User: How can a nanobody grip a surface where charged side chains sit right beside greasy ones? That is the problem at this largely helical site on a DSBA-like thioredoxin domain-containing protein from Chryseobacterium.

Target: MSNFNFERNKDFLKAVEIIAIKHNVYLSEILTVAEKIEKKDRMDYDDFHQLHKVIGIPFGFYVPQNEIVEGLVTNEKFLSTIIEISKNDYSFAKLK

Starting nanobody: QVQLVESGGGLVQPGGSLRLSCVDSRSIISSYQNNWYRQAPGKERELVAALSILGVAVYADSVKGRFTISRDNAKNTVYLQMRDLKPEDTAVYYCNLRSSTPYIPSPWGQGTQVTVSS

Folding the sequences together gives this model.
């Protein structure tokens, strides 16, 4: 079982809500990937691809790809990175 | 079926203020992200303010510092307080509820007209 519980972490959830609003994506899309990471305590390349390339969250601007390959993006690193992304100022995505 | 009714629009002079209201007949606004969009003639509908389920407010750059989104759960009403209005704020304003998942419908209201003219 994971040592983290993202679903009960209000700072994480608020950050994800901000990201979902700004990227015009559903909260569930981000949380699905977050749950996979939480269970492993590691972002693997499929998780990164889903967040960065499919959903369009610019995770790769904050974490070098070699850190993902080396298994260095733990739950703690993922959480802090998501919070950092949520604080950056950028335009709303267009209404789909 | 959810019904949303916007009100509070009107004609104001530049620098004026308006408070828009959005009432949801089914009393479910606290379970949804509450959004205000606007659409000016010949332009795409754009998000101007959103209030998350956890109460986080997010604003378009063009309205930051001038608009405030809020809700009153007891009255099942979402508000958009607009201050220092400018001619470019002229648009039809729509409220919208958005669920956390894509398979629940996100209904639109009929909108309320805001006109800012000198």
């Amino acid at each position: 079982m994971s040592n983290f519980n993202f679903e009960r972490n209000k700072d994480f959830l608020k950050a994800v809500e901000i990201i979902a609003i700004k990227h015009n994506v559903y909260l569930s899309e981000i949380l699905t990937v977050a749950e996979k990471i939480e269970k492993k305590d590691r972002m693997d390349y499929d998780d990164f691809h889903q967040l960065h390339k499919v959903i369009g969250i610019p995770f790769g601007f904050y974490v070098p790809q070699n850190e993902i390959v080396e298994g260095l993006v733990t739950n703690e690193k993922f959480l802090s990175t998501i919070i950092e992304i949520s604080k950056n100022d950028y335009s709303f995505a267009k209404l789909k | 079926q959810v019904q949303l009714v916007e009100s509070g629009g009107g004609l104001v002079q530049p620098g004026g203020s308006l408070r828009l209201s959005c009432v949801d007949s089914r009393s479910i606004i606290s379970s949804y992200q509450n959004n205000w969009y606007r659409q000016a003639p010949g332009k795409e509908r754009e998000l101007v303010a959103a209030l998350s389920i956890l109460g986080v407010a997010v604003y378009a750059d063009s309205v930051k510092g001038r608009f405030t989104i809020s809700r009153d759960n007891a009255k099942n009403t979402v508000y958009l307080q607009m201050r220092d209005l400018k001619p470019e704020d002229t648009a039809v304003y729509y409220c919208n509820l958005r669920s956390s998942t894509p398979y629940i419908p996100s209904p639109w209201g009929q909108g309320t007209q805001v006109t800012v003219s000198s």

Expert: It has to cover the nonpolar patches while giving buried polar groups a partner. Every effect described here rests on how a prediction model scores the interface, so structures and outcomes alike are computed, not measured. Numbering runs sequentially along each chain rather than by an antibody scheme. Each step alters the template, the best nanobody so far.

User: The first step combines Leu54→Pro in CDR2 with Ser99→Glu in CDR3. Leu54 lies against the target's Leu13, Lys14 and Glu17, its backbone hydrogen-bonding to Glu17, while Ser99 only grazes Tyr26. What happens?

Expert: The variant ranks far lower, with no reliable placement on the target. Proline lacks the backbone NH that presumably bonds to Glu17, but either substitution could be responsible.

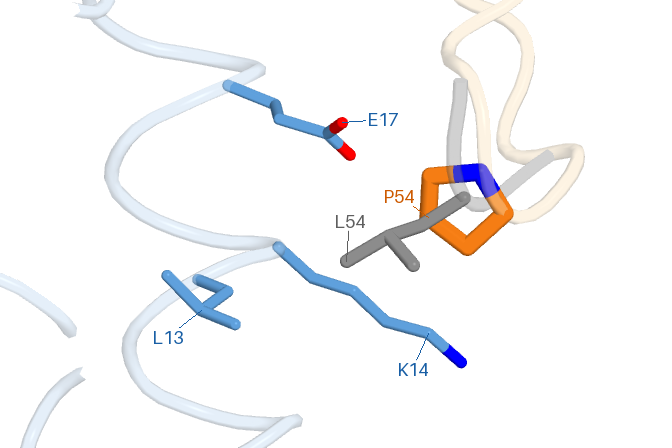
Leu54→Pro overlaid on the template's pose near Leu13, Lys14 and Glu17, with the old side chain gray, the new one orange and target residues blue. In every panel, a dashed line is a polar contact in that particular model; the description keeps to bonds found in a majority of the models.

User: What about Leu54→Asn with Arg98→His? In CDR3, Arg98 hydrogen-bonds to the target's Asn24 and rests on Tyr26.

Expert: This is a much poorer predicted binder, and its position is uncertain. Asparagine offers less nonpolar surface and histidine less reach, so both may contribute.

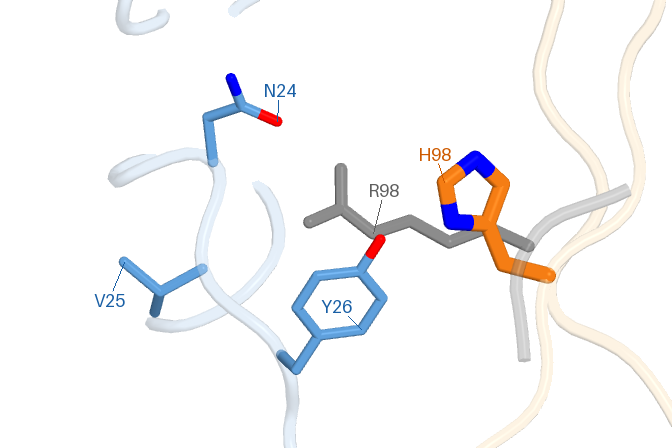
Arg98→His overlaid near the target's Asn24, Val25 and Tyr26.

User: And Ile53→Met with Arg98→Lys? Ile53, in CDR2, bonds to the target's Glu17 through its backbone.

Expert: The pair is superior by the score and becomes the template. Met53 keeps the backbone bond. Lys98 retains the Asn24 and Tyr26 contacts and adds a hydrogen bond to the target's Val25 backbone. Its flexible, amine-tipped chain may fit this loop better, though the credit cannot be separated from Met53.

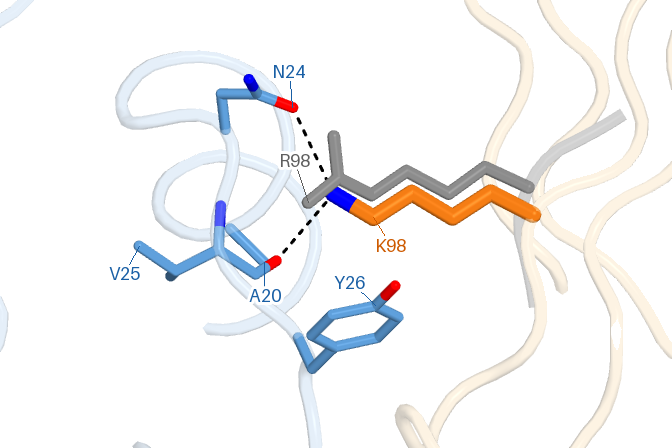
Arg98→Lys beside the target's Ala20, Asn24, Val25 and Tyr26.

User: Val58, in CDR2, sits against the target's Ile18, Ile21 and Lys22. How does Val58→Asp fare?

Expert: It ranks much lower, and no dependable pose emerges. Burying a carboxylate against two isoleucines probably costs more than the nearby lysine can repay.

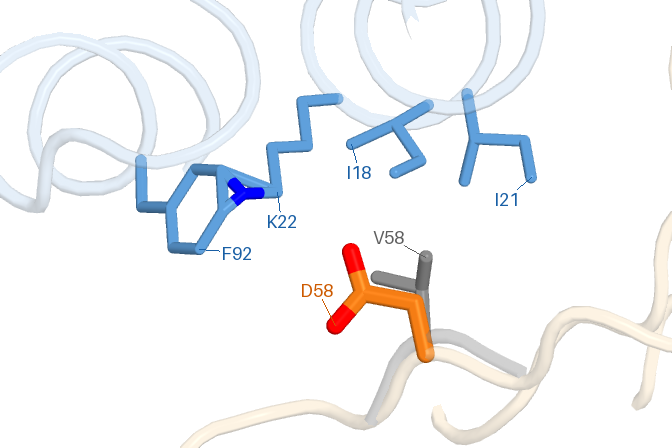
Val58→Asp overlaid near the target's Ile18, Ile21, Lys22 and Phe92.

User: Next is Lys98→Leu, replacing the residue that meets the target's Asn24, Val25 and Tyr26.

Expert: By the score it is far inferior, with no settled pose. Leucine's side chain cannot donate either hydrogen bond, which suggests that nonpolar contact alone is insufficient here.

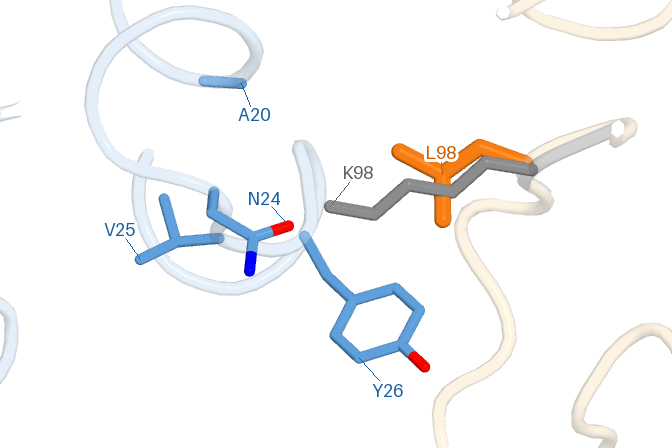
Lys98→Leu overlaid near the target's Asn24, Val25 and Tyr26.

User: Ser52, in CDR2, touches the target's Glu17 and hydrogen-bonds to it. What does Ser52→Asp do?

Expert: It gives a far poorer predicted binder that cannot be placed with confidence. A larger, negative group replaces the hydroxyl, likely crowding and repelling Glu17.

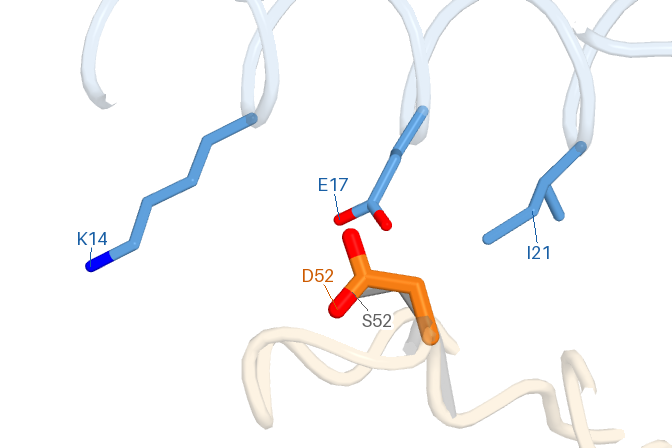
Ser52→Asp overlaid near the target's Lys14, Glu17 and Ile21.

User: And Ser100→Gly in CDR3? Ser100 pairs backbone to backbone with the target's Leu27 and Ser28, and also nestles against Leu27.

Expert: The design ranks far lower. The backbone bonds survive, but the packing against Leu27 disappears, as does the contact between the nanobody's Val58 and the target's Ile18. Glycine may also leave the loop too flexible.

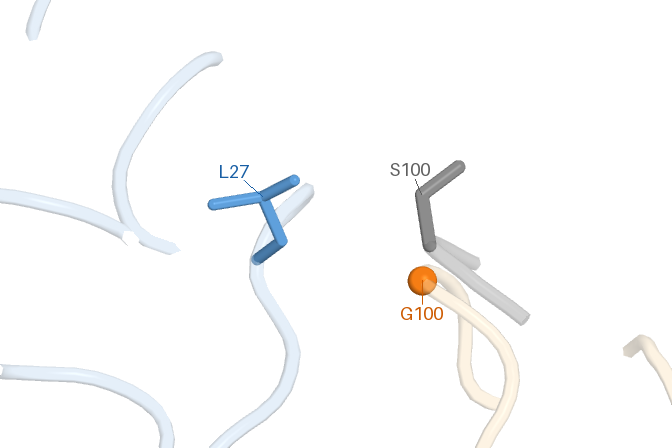
Ser100→Gly beside the target's Leu27.

User: Suppose Val58→Ile, at the target's Ile18, Ile21 and Lys22, comes with Ser100→Asn, at Leu27 and Ser28.

Expert: That combination is inferior by the score. Ile58 keeps its neighbors and also reaches the target's Phe92, while Asn100 preserves serine's contacts, so the contacts do not explain the drop.

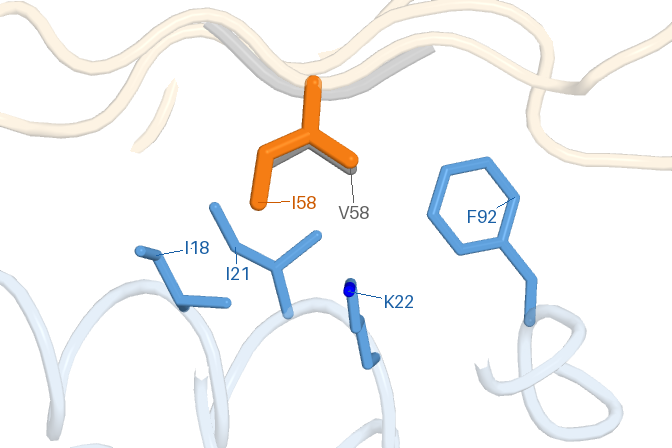
Val58→Ile among the target's Ile18, Ile21, Lys22 and Phe92.

User: How about Ser52→Asn, at the hydrogen bond to the target's Glu17?

Expert: It ranks far below the template, without a trustworthy pose. Asparagine is neutral and can donate hydrogen bonds, so limited room may matter here as well as charge.

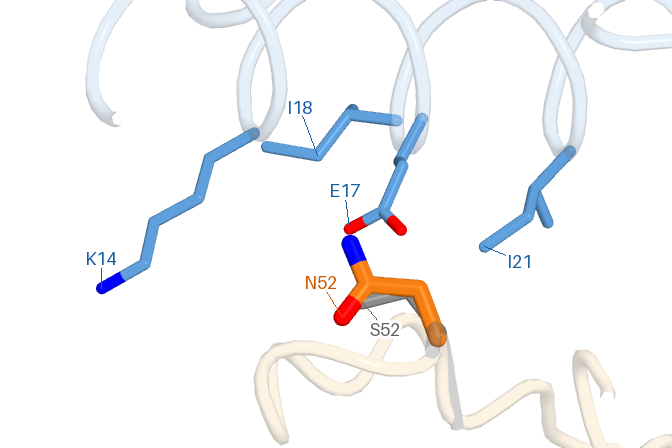
Ser52→Asn overlaid near the target's Lys14, Glu17, Ile18 and Ile21.

User: Take Ser52→Lys with Leu54→Gln. Both old residues touch the target's Glu17, and Leu54 also covers Leu13 and Lys14.

Expert: The result is a much poorer predicted binder, again with no clear placement. Lysine could in principle pair with Glu17 but may be too big, and glutamine makes a nonpolar contact more polar. Their effects cannot be separated.

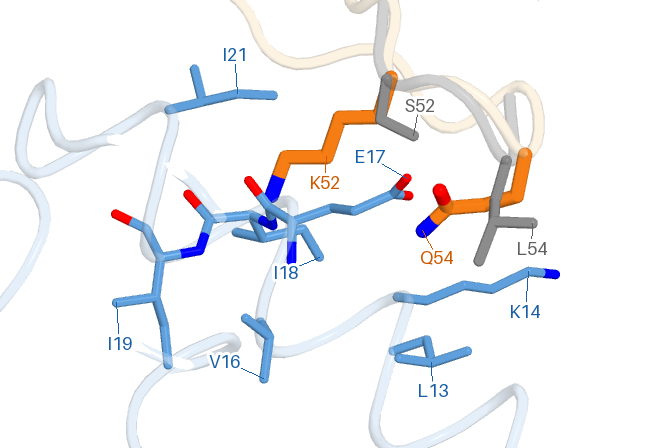
Ser52→Lys and Leu54→Gln overlaid near the target's Leu13, Lys14, Glu17 and Ile21.

User: What of Leu54→Ile, on that same target helix, with Lys98→His, where lysine bonds to Asn24 and Val25?

Expert: Together they are far inferior by the score, and the pose is unresolved. Histidine probably cannot reproduce lysine's reach and charge, though the isoleucine may also be at fault.

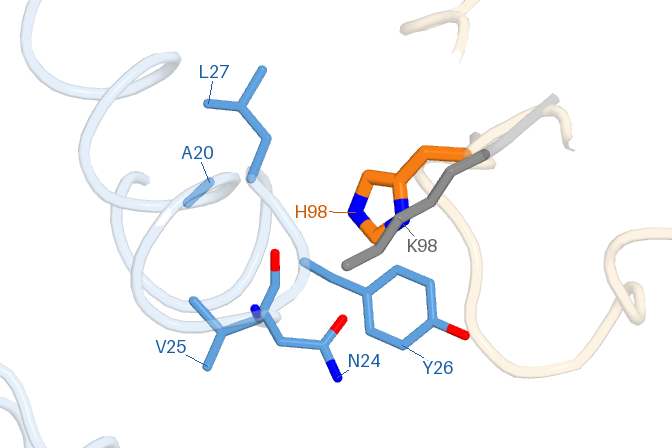
Lys98→His overlaid near the target's Asn24, Val25 and Tyr26.

User: And Lys98→Arg with Ser100→Asn, which between them hold the target from Asn24 to Ser28?

Expert: This ranks lower. Arg98 keeps Asn24 and Tyr26 but lacks the Val25 bond, Asn100 loses the backbone bond to Leu27, and the nanobody's Thr101 slips away from Ser28. A looser fit along the whole stretch is a plausible cause.

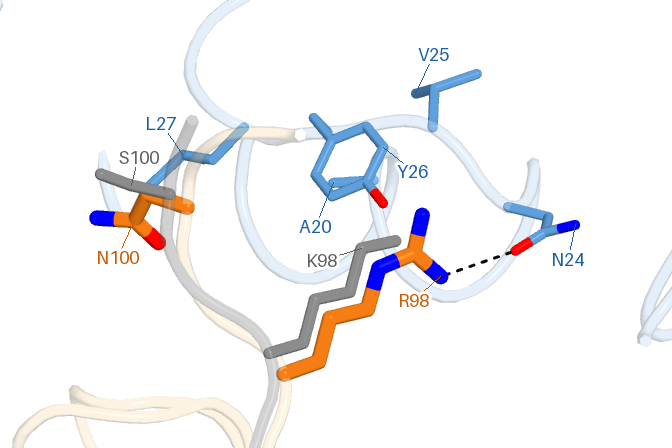
Lys98→Arg and Ser100→Asn beside the target's Asn24, Val25, Tyr26 and Leu27.

User: What does Leu54→Ile do alone, where leucine meets the target's Leu13, Lys14 and Glu17?

Expert: It makes a far poorer predicted binder, with no convincing pose. The two residues are equally large and similarly greasy, so shape seems to matter: isoleucine branches closer to the backbone and may disturb the fit around Glu17.

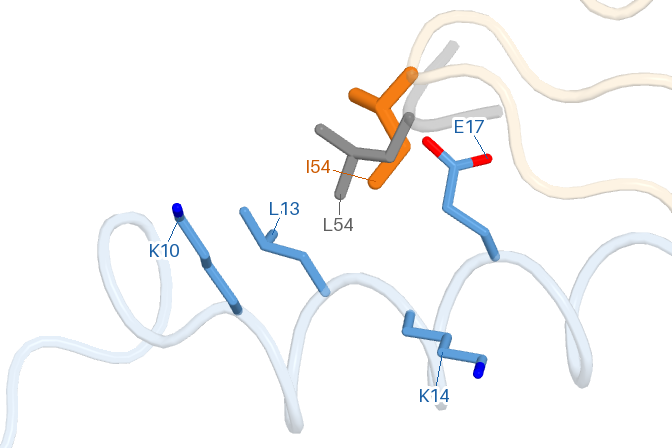
Leu54→Ile near the target's Lys10, Leu13, Lys14 and Glu17.

User: Val56, in CDR2, leans on the target's Lys14 and Ile18. What about Val56→Phe?

Expert: The score marks it as far inferior. Phe56 touches Lys14 but not Ile18, and the nanobody's Leu54 and Thr101 lose touch with Lys14 and Ser28, respectively. The ring is probably too bulky to let the loop sit close.

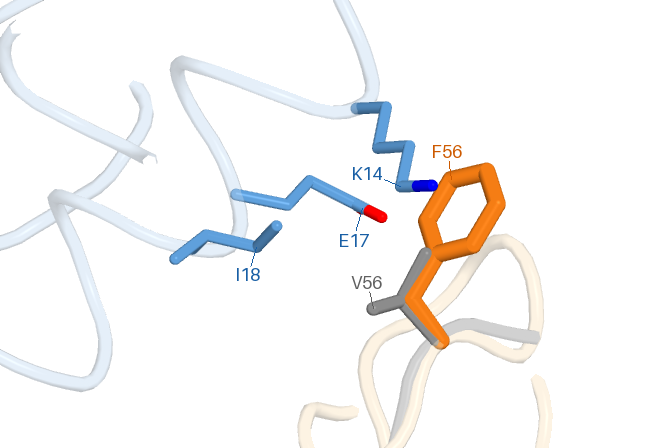
Val56→Phe beside the target's Lys14, Glu17 and Ile18.

User: Ser106, in CDR3, has no steady contact with the target. How does Ser106→Asp turn out?

Expert: It is a better predicted binder and is carried forward as the template. Asp106 touches and hydrogen-bonds to the target's Tyr26, although the nanobody's Thr101 loses its Ser28 contact. The carboxylate probably reaches the tyrosine hydroxyl where serine falls short.

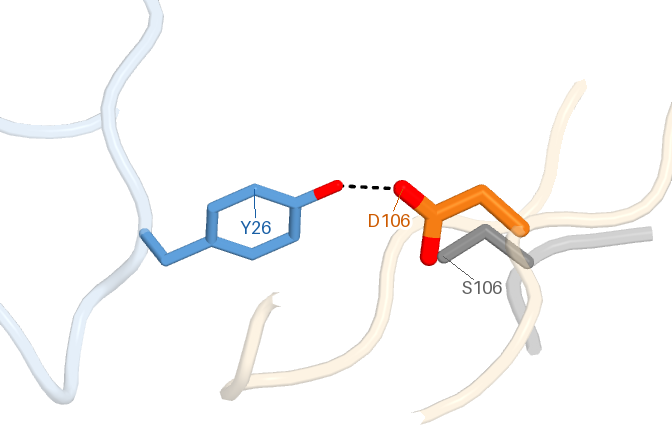
Ser106→Asp beside the target's Tyr26.

User: Consider Val56→Lys, at the target's Lys14 and Ile18, with Lys98→Met, at Asn24, Val25 and Tyr26.

Expert: The pair ranks far lower and has no reliable pose. Lys56 would bring positive charge toward Lys14, and methionine lacks the bonding amine. Either could account for it.

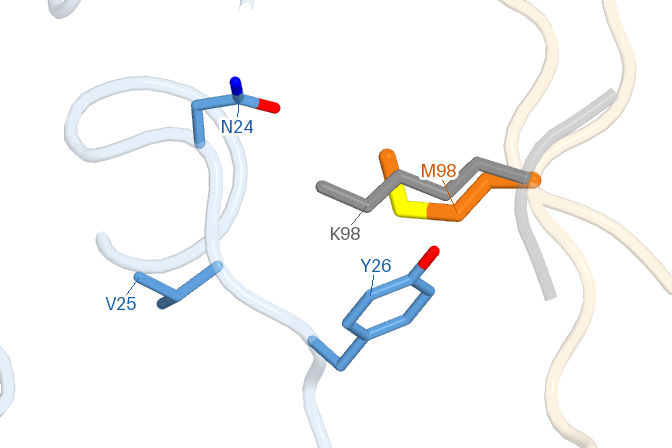
Lys98→Met overlaid near the target's Asn24, Val25 and Tyr26.

User: And Ser100→Asn by itself, where serine pairs with the target's Leu27 and Ser28?

Expert: It is inferior by the score. Asn100 still touches Leu27 and bonds to Ser28, but the backbone bond to Leu27 goes. That bond survived in the lower-ranking pair with Ile58, so the broader explanation may be that asparagine fits less comfortably than serine.

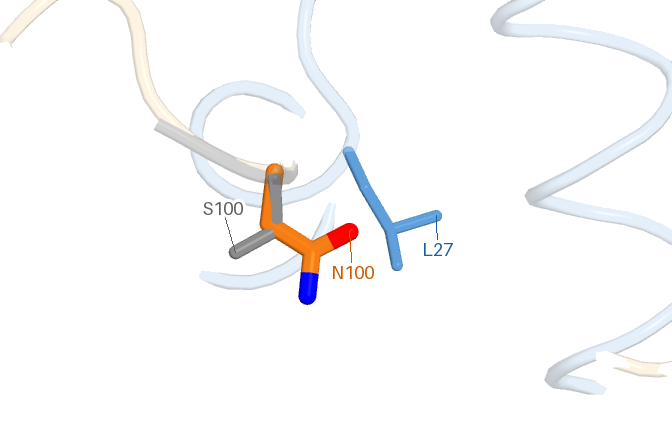
Ser100→Asn beside the target's Leu27.

User: What about Ser52→Ala with Thr101→Ser? Ser52 bonds to the target's Glu17, and Thr101 just brushes Tyr26 and Ser28.

Expert: This is a poorer predicted binder. Ala52 still touches Glu17 without the hydrogen bond, Ser101 stays marginal, and the nanobody's Ser100 loses its backbone bond to Leu27. The milder drop than with larger residues at 52 fits a cramped position, though neither substitution is isolated.

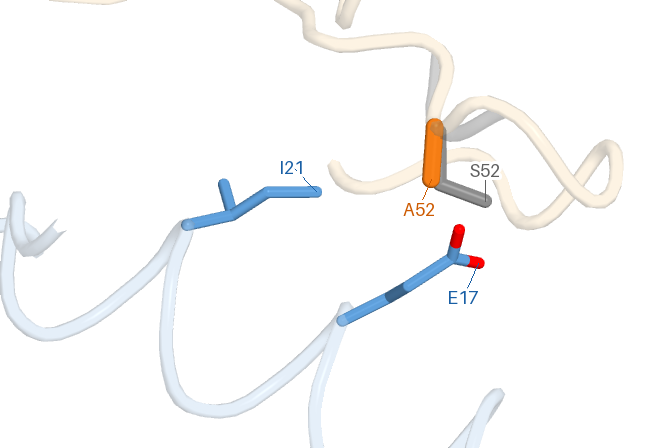
Ser52→Ala beside the target's Glu17 and Ile21.

User: And Met53→Ile with Ser100→Gly? Met53's backbone bonds to the target's Glu17, and Ser100 holds Leu27 and Ser28.

Expert: The variant ranks much lower. Ile53 keeps its bond, while Gly100 holds Ser28 but loses Leu27 entirely. In the nanobody's framework, Lys64 gains a salt bridge to the target's Asp89, and Asp61 brings a like charge close to it. Glycine is the likelier cause, given its large drop alone on an earlier template.

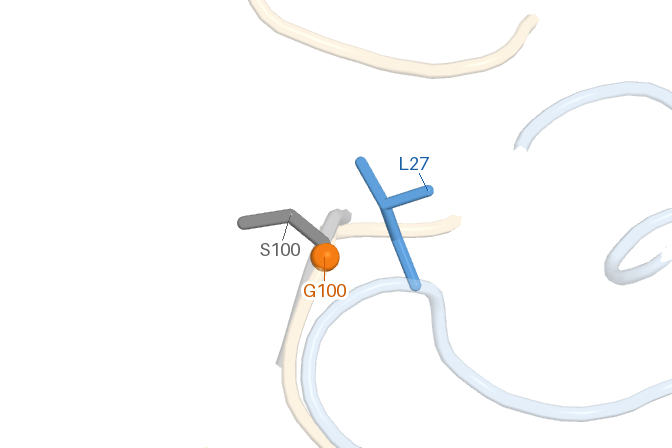
Ser100→Gly beside the target's Leu27.

User: Which design is best overall, and what does this target want?

Expert: The best carries Ile53→Met, Arg98→Lys and Ser106→Asp. It ranks far above the start, with a moderately confident predicted interface.

Final nanobody: QVQLVESGGGLVQPGGSLRLSCVDSRSIISSYQNNWYRQAPGKERELVAALSMLGVAVYADSVKGRFTISRDNAKNTVYLQMRDLKPEDTAVYYCNLKSSTPYIPDPWGQGTQVTVSS

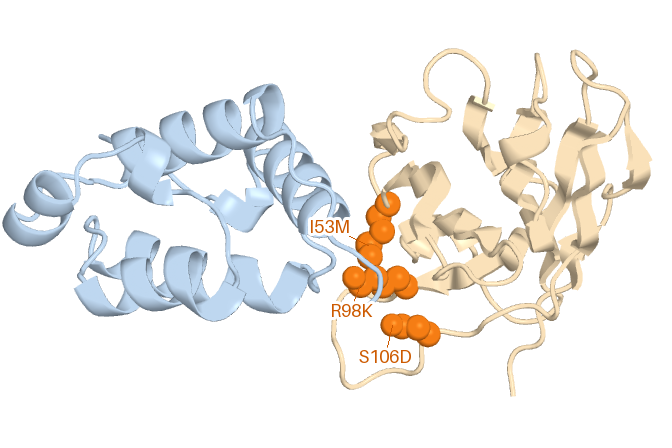
The final complex, with the target pale blue, the nanobody pale orange and the side chains that differ from the start as orange spheres.

In CDR2, the predictions favor a small hydroxyl at 52 and backbone bonds from 53 and 54 to the target's Glu17, leucine at 54, and compact nonpolar residues at 56 and 58 against Ile18 and its neighbors. In CDR3, they favor lysine at 98 for the target's Asn24 and Val25, serine at 100 for Leu27 and Ser28, and aspartate at 106 for Tyr26. The nanobody's Tyr37, Arg45, Leu47, Ala60 and Trp108 cover the target's Phe92 and Leu95, but their importance is untested.

The predictions argue against larger residues at 52, isoleucine at 54, an aromatic ring at 56, negative charge at 58, a nonpolar side chain at 98, and glycine or asparagine at 100.